The surface this nanobody covers on probable endonuclease 4 (nfo) from Persephonella marina is made mostly of loops, rich in serines and basic residues. The nanobody meets it chiefly with its long third binding loop, CDR3. All structures and binding outcomes here are computed rather than measured.

Target sequence: MVKIGAHVSSSKSLDLVFDRGREIGADTIQFFLSSPRSWHWKERSDEEKELFIQKRRETGISPVIAHSSYLFNLASSDPVLRKKSINGVIRELKLCEELKIDYYVIHAGKSKGLKESEAVKNIIDSVKEIFSKVKLKHTFFLYETLAGQKGEIGKTTDELAQLMEPFKKENTGVCVDTCHIYSAGYKINDEEGFYSYRSELSKKIGLENVKVIHCNDSKTPFNSKRDRHEHIGEGSIGYKGFEFFLNDEYFRRLPFILETPKTADWDIKNMERLRRLIRTAPVAQ

Starting nanobody: DVQLVESGGGLVQPGGSLRLSCVASGFTFSSHEMGWVRQAPGKGLEWVSSISSGGSTGYADSVKGRFAISRDNAKNTLYLQMNRLKPEDTAVYYCAKEPYYDILTGAMDYYDYAGQGTQVTVSS

Folding the sequences together gives this model.
Amino acid sequence: MVKIGAHVSSSKSLDLVFDRGREIGADTIQFFLSSPRSWHWKERSDEEKELFIQKRRETGISPVIAHSSYLFNLASSDPVLRKKSINGVIRELKLCEELKIDYYVIHAGKSKGLKESEAVKNIIDSVKEIFSKVKLKHTFFLYETLAGQKGEIGKTTDELAQLMEPFKKENTGVCVDTCHIYSAGYKINDEEGFYSYRSELSKKIGLENVKVIHCNDSKTPFNSKRDRHEHIGEGSIGYKGFEFFLNDEYFRRLPFILETPKTADWDIKNMERLRRLIRTAPVAQ
Amino acid sequence: DVQLVESGGGLVQPGGSLRLSCVASGFTFSSHEMGWVRQAPGKGLEWVSSISSGGSTGYADSVKGRFAISRDNAKNTLYLQMNRLKPEDTAVYYCAKEPYYDILTGAMDYYDYAGQGTQVTVSS
């Protein structure tokens, strides 16, 4: 069965993400561990952590995914920001391990005036420091594909391959965001374009290292280098791009997470739209 | 212990005004973004307004021009002046620490803490 879900609110208490996931009919969920736009960290009680684990078991919602704070920049040449970012990731990963969260998704970093090669080196150095202080036994650390907005590292498979190379023995991988890669110049809504991208991922990263799909349509056209999410089928990607991912032999086994605009029941609507694209297996003869 | 205590709600006729207050304790109030969120009957939490530690303000489209958020860091108090109230403003209003919301829809995605809320009812 294909696992389809959405990013849900983690307001008040982390265990509520499971109630919120059930309310919308999600098979899998993603959420923030703390405010994604604040450096302040909310300590979680043992009671809250126990409730989280209990509700994960009771609901059967799986996989469970955390998204990093947007404030972190592991590429930063500013030593204060980079150290705060490293410490923030360490805290989030330690909580992920305590809660048995399956995947931790992060935007690798922004060059912000650096050459891209220097930014990649800084990210690698930052992640080396993180892994010297956190051992991942359950959680996978995932670099997210990015649209290529000014300075973003992770817009190409070559960049992701470089980021992953030193960490092949660690729990690392990639999250593919459909809006980001479409905006970055991968024409995934065309059959030739989809299979070309799939082949590139396989060759340069290894398909087995792709662990999560962020399932978002795009308000902006192909190759725009802009990150503007849209409801499934209402953007420039259209249904075809999602149909290719949902019916692929490998990608269909991965969790599909919506990060589309939130109103009323749109998560329910977008999940239904995705489920309708899943082809049924032929009747065996 | 972080505590947020809202007050100032009540019953008011359409076109009326109310001023909500939120007294904060248990953290350095002046260092945090604060906001007002509301929940109408049968609906999810909706972002109303926020104010940064430096005083920069934001408002949901539905309340812009009618509501004014402010803070008094010396009194650890957050305020919401609500003018020209409409029946659709009827909700429980919560004071929230470190809110994060979907800017397009106003849907709440995260907050650290919120108070018990204060009921605002706009009815003729």

Numbering runs sequentially along each chain and follows no antibody scheme. Each step is made on, and compared with, the working design, meaning the best variant so far.

Problem: Binder M108 only grazes target S9. Binder Y110 rests against target S10, S34 and S35 and hydrogen-bonds to R44 and, through its backbone, S11. Is M108Q+Y110I tolerated without loss of affinity?

Solution: No, predicted affinity falls sharply, and no reliable binding arrangement emerges. Isoleucine lacks tyrosine's reach and hydroxyl, a plausible cause, though either substitution could be responsible.

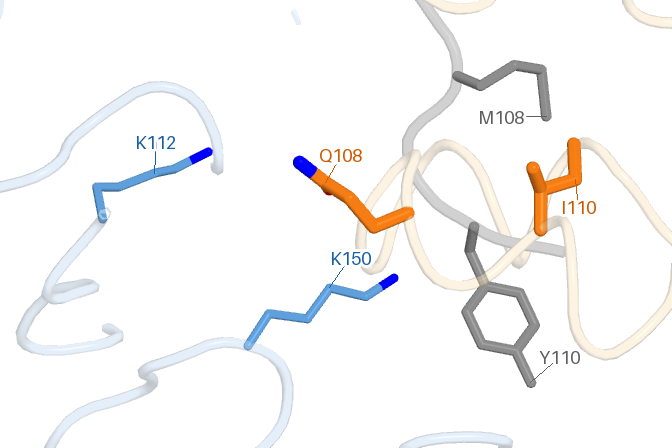
M108Q+Y110I in overlay near target K112 and K150, with old side chains gray, new ones orange and target residues blue. These views use one predicted model apiece and draw its polar contacts as dashes; the discussion ignores those that don't recur across predictions.

Problem: Next to Y110 and its serine and arginine partners, binder Y111 lies against target S11 and K12, hydrogen-bonding to both through its backbone. True or false: Y110T+Y111M would cost the binder some of its binding.

Solution: True, much of the predicted binding is lost, and the binder's placement becomes uncertain. Removing two adjacent rings probably strips away packing, but their shares cannot be separated.

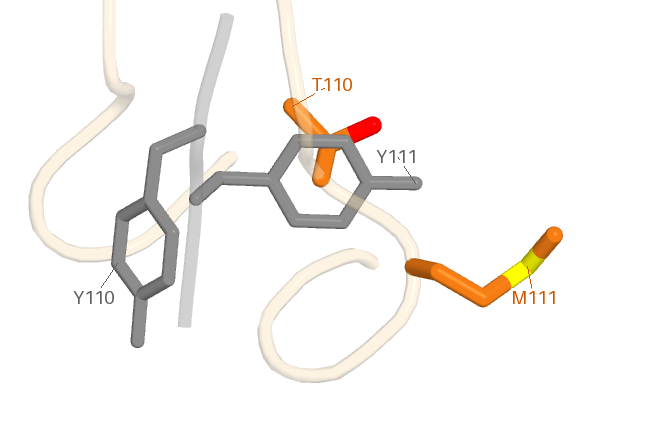
Y110T+Y111M in overlay.

Problem: Binder E33 has no stable target contact, while Y111 holds target S11 and K12. True or false: E33Y+Y111F would boost affinity.

Solution: True, predicted affinity rises greatly, and this becomes the working design. F111 keeps the same contacts, so the hydroxyl appears dispensable. Y33 finds no stable partner, while binder D112 gains a hydrogen bond to target H40. These contacts do not explain so large a gain or reveal which substitution supplies it.

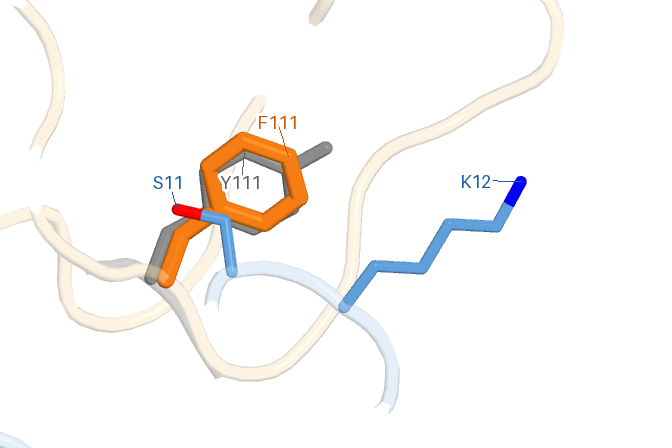
Y111F beside target S11 and K12.

Problem: Binder Y100 nestles against target F32, P36 and R37, and binder F111 against target S11 and K12. Does Y100W+F111Y weaken the interaction?

Solution: Yes, the modelled interaction is far weaker, with no dependable structure. Tyrosine at 111 makes the same contacts as phenylalanine in the earlier comparison, so suspicion falls on tryptophan's bulk. However, the reversal could also undo part of the previous gain.

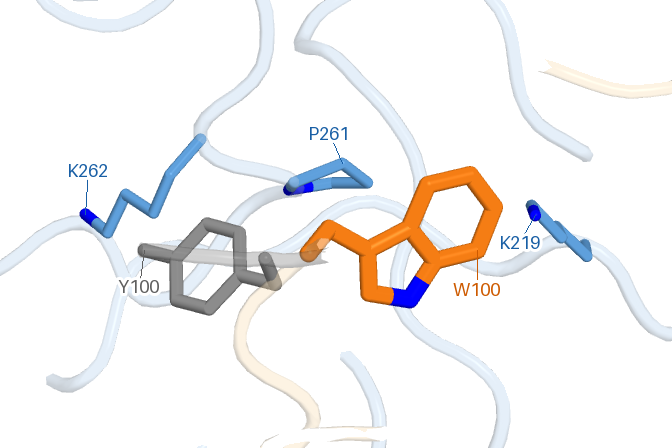
Y100W in overlay, with target K219, P261 and K262.

Problem: Binder Y33 has no lasting contact with the target. Does Y33P improve binding?

Solution: No, predicted binding is much worse, and the binder cannot be placed with confidence. Proline restricts the backbone and removes an amide hydrogen, so it may distort the end of the first binding loop.

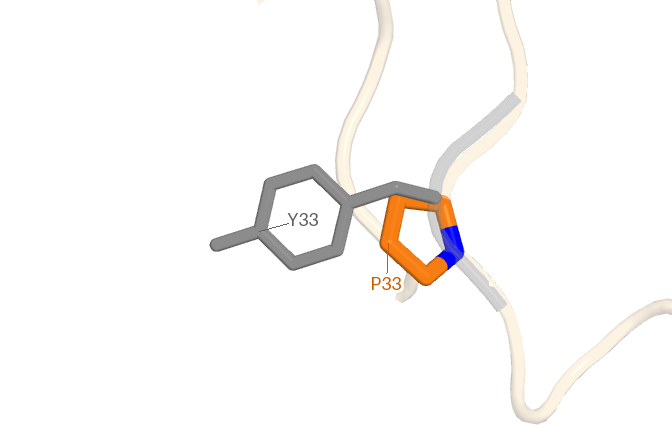
Y33P in overlay.

Problem: Binder M108 brushes target S9. Binder D109 leans on target F32 and uses its backbone to hydrogen-bond to S9 and S10. What is your best estimate: does M108L+D109E strengthen, weaken or preserve binding?

Solution: It strengthens binding greatly, by this prediction, and both substitutions join the working design. L108 makes a backbone hydrogen bond to target S9, and E109 keeps the aspartate's contacts. Binder T105 loses its packing with target P261, and binder D112 its bond to target H40. The pair may seat the loop better along the serines, though neither earns the credit alone.

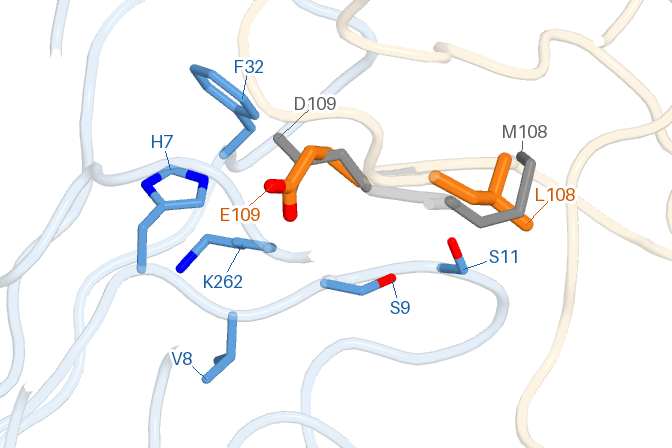
M108L+D109E among target H7, V8, S9, S11, F32 and K262.

Problem: Binder Y110 still touches target S10, S34 and S35 and bonds to S11 and R44. Is Y110Q tolerated without loss of affinity?

Solution: No, computed affinity drops steeply, leaving no trustworthy arrangement. Here position 110 is changed alone. Glutamine can form hydrogen bonds, so polarity seems insufficient without tyrosine's broad ring and reach.

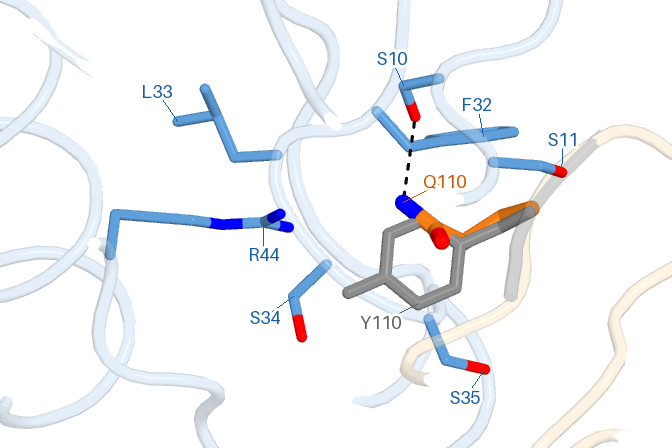
Y110Q with target S10, S11, S34, S35 and R44.

Problem: Binder L108 bonds through its backbone to target S9, and binder Y113 lies against target K42. True or false: L108M+Y113L would cost some binding.

Solution: True, the predicted loss is large, and the complex is poorly defined. Leucine may cover the lysine's hydrocarbon stem less well than a ring does, but restoring methionine may also contribute.

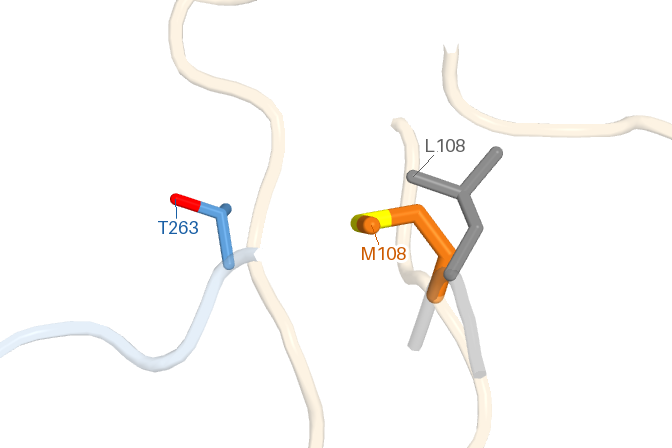
L108M in overlay, with target T263.

Problem: Consider binder Y113 alone, resting on target K42. True or false: Y113P would boost affinity.

Solution: False, expected affinity goes far down, and no convincing complex results. Proline both removes the aromatic surface and constrains the base of CDR3, so the cause could be packing, loop shape or both.

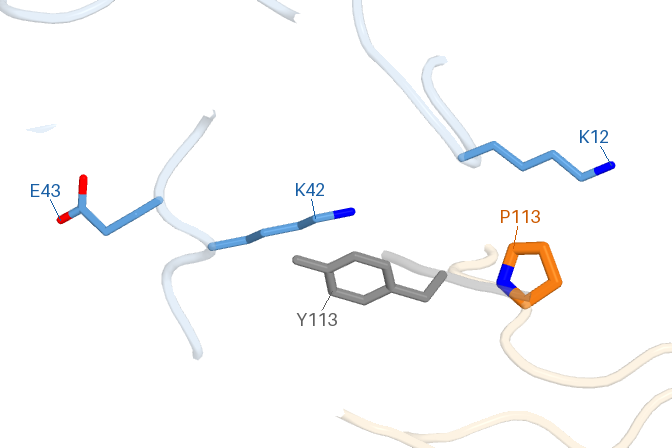
Y113P with target K12, K42 and E43.

Problem: Binder P99 makes no consistent target contact. Does P99A weaken the interaction?

Solution: Yes, the predicted interaction weakens severely, and its geometry becomes uncertain. Direct contacts offer no explanation. This proline's rigidity may position its neighbours: E98, which bonds to target S38, and Y100.

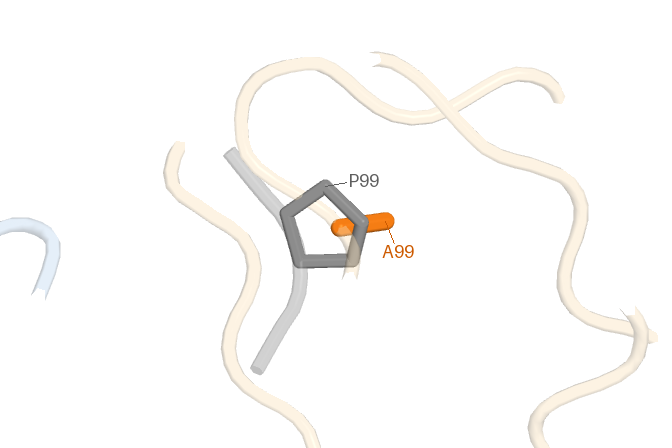
P99A in overlay.

Problem: The backbones of binder L108 and D112 bond to target S9 and K42 respectively, and D112 also presses against that lysine. Does L108M+D112S improve binding?

Solution: No, modelled binding is far worse, with no credible placement. Serine could keep a backbone bond, but it gives up a negative charge beside a lysine. That may matter, although L108M again prevents a clean attribution.

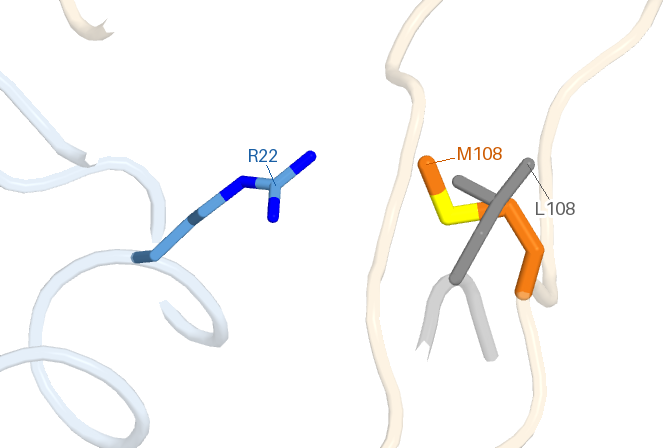
L108M in overlay, with target R22.

Problem: Binder S50, at the start of the second binding loop, has no regular partner on the target. Would you estimate that S50D strengthens, weakens or preserves binding?

Solution: It slightly strengthens predicted binding and enters the working design. D50 forms a salt bridge with target R37, and the backbone of binder P99 gains a hydrogen bond to the same arginine. The cost of pulling water away from charged groups may keep the benefit small.

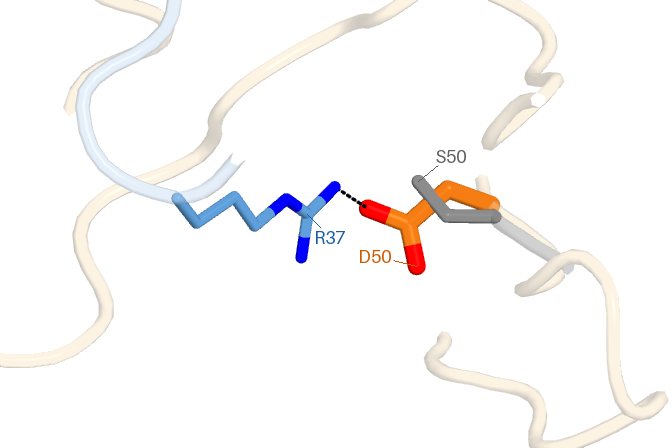
S50D with target R37.

Problem: Binder Y33 now lies against target R37, while binder Y100 touches target F32, P36 and R37. Is Y33Q+Y100Q tolerated without loss of affinity?

Solution: No, predicted affinity is much lower, and the new contacts cannot be read reliably. Flexible, polar glutamines probably replace rings poorly against phenylalanine, proline and arginine's flat face, though neither substitution is tested alone.

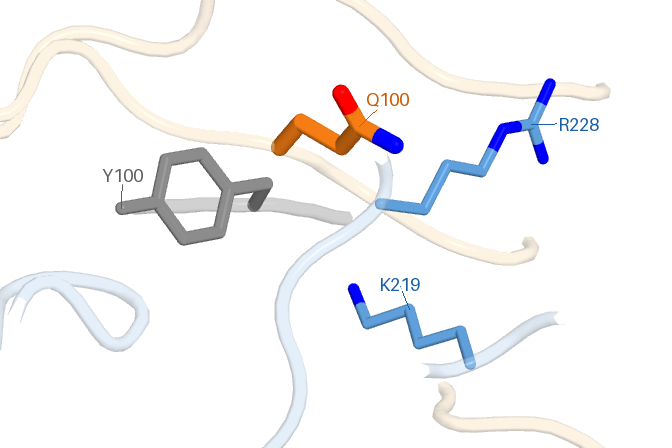
Y100Q in overlay, with target K219 and R228.

Problem: Binder T105 shares a backbone-to-backbone hydrogen bond with target K262, and binder Y110 engages target S10, S11, S34, S35 and R44. True or false: T105Q+Y110H would cost some binding.

Solution: True, predicted binding falls a long way. Q105 keeps the K262 bond and adds packing and a hydrogen bond with target H229. H110 bonds to target S10 and the S35 backbone and touches S34, S35 and P36, but lacks the bonds to S11 and R44.

Elsewhere, binder Y100, L104 and G106 gain contacts with target Y70, R228 and K262 respectively, while binder S31, E98 and L108 lose hydrogen bonds to target H40, S38 and S9. The pair seems to shift the interface, trading useful contacts for less valuable ones.

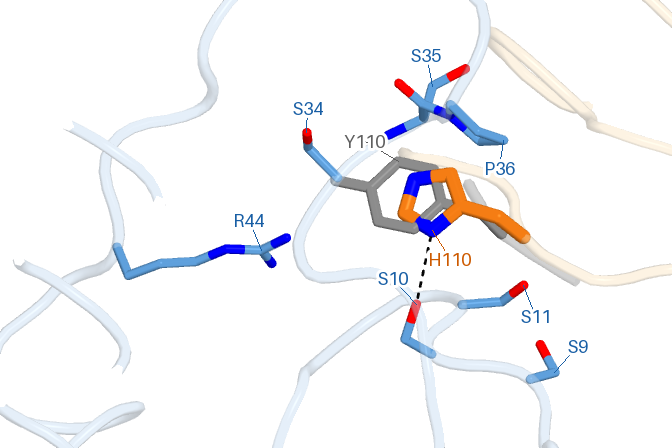
Y110H with target S10, S11, S34, S35, P36 and R44.

The best design overall carries E33Y+S50D+M108L+D109E+Y111F and is predicted to bind far better than the start.

Final nanobody: DVQLVESGGGLVQPGGSLRLSCVASGFTFSSHYMGWVRQAPGKGLEWVSDISSGGSTGYADSVKGRFAISRDNAKNTLYLQMNRLKPEDTAVYYCAKEPYYDILTGALEYFDYAGQGTQVTVSS

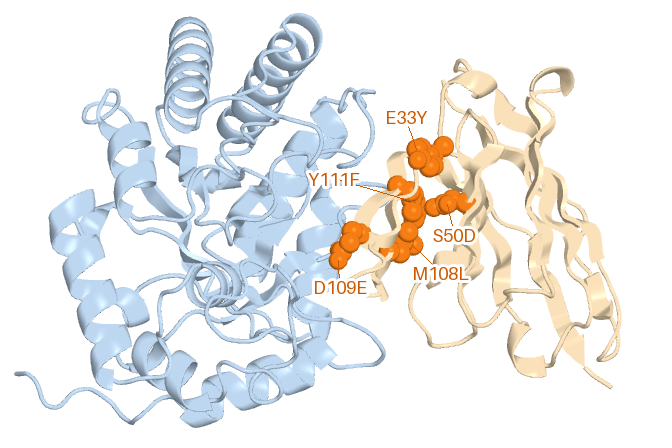
The whole final complex, with the target pale blue, the binder pale orange and side chains that differ from the start as orange spheres.

What, then, does this target want from a binder? The predictions favor a CDR3 whose backbone at 108 to 111 hydrogen-bonds along target S9 to K12, with leucine at 108 and glutamate at 109 supported as a pair. They favor aromatic side chains on the binder: Y110 reaching across the serines to target R44, Y100 against target F32, P36 and R37, F111 against target S11 and K12, and Y113 against target K42. The case is clearest for Y110, since every variant replacing it fares far worse, including one with no other change.

Around the target's basic residues, the favored design pairs an acid with a ring: binder D50 and Y33 at target R37, and binder D112 and Y113 at target K42. The predictions argue against introducing proline at binder 33 or 113, removing it at 99, or giving up the interface tyrosines for smaller side chains, even when new contacts appear in exchange.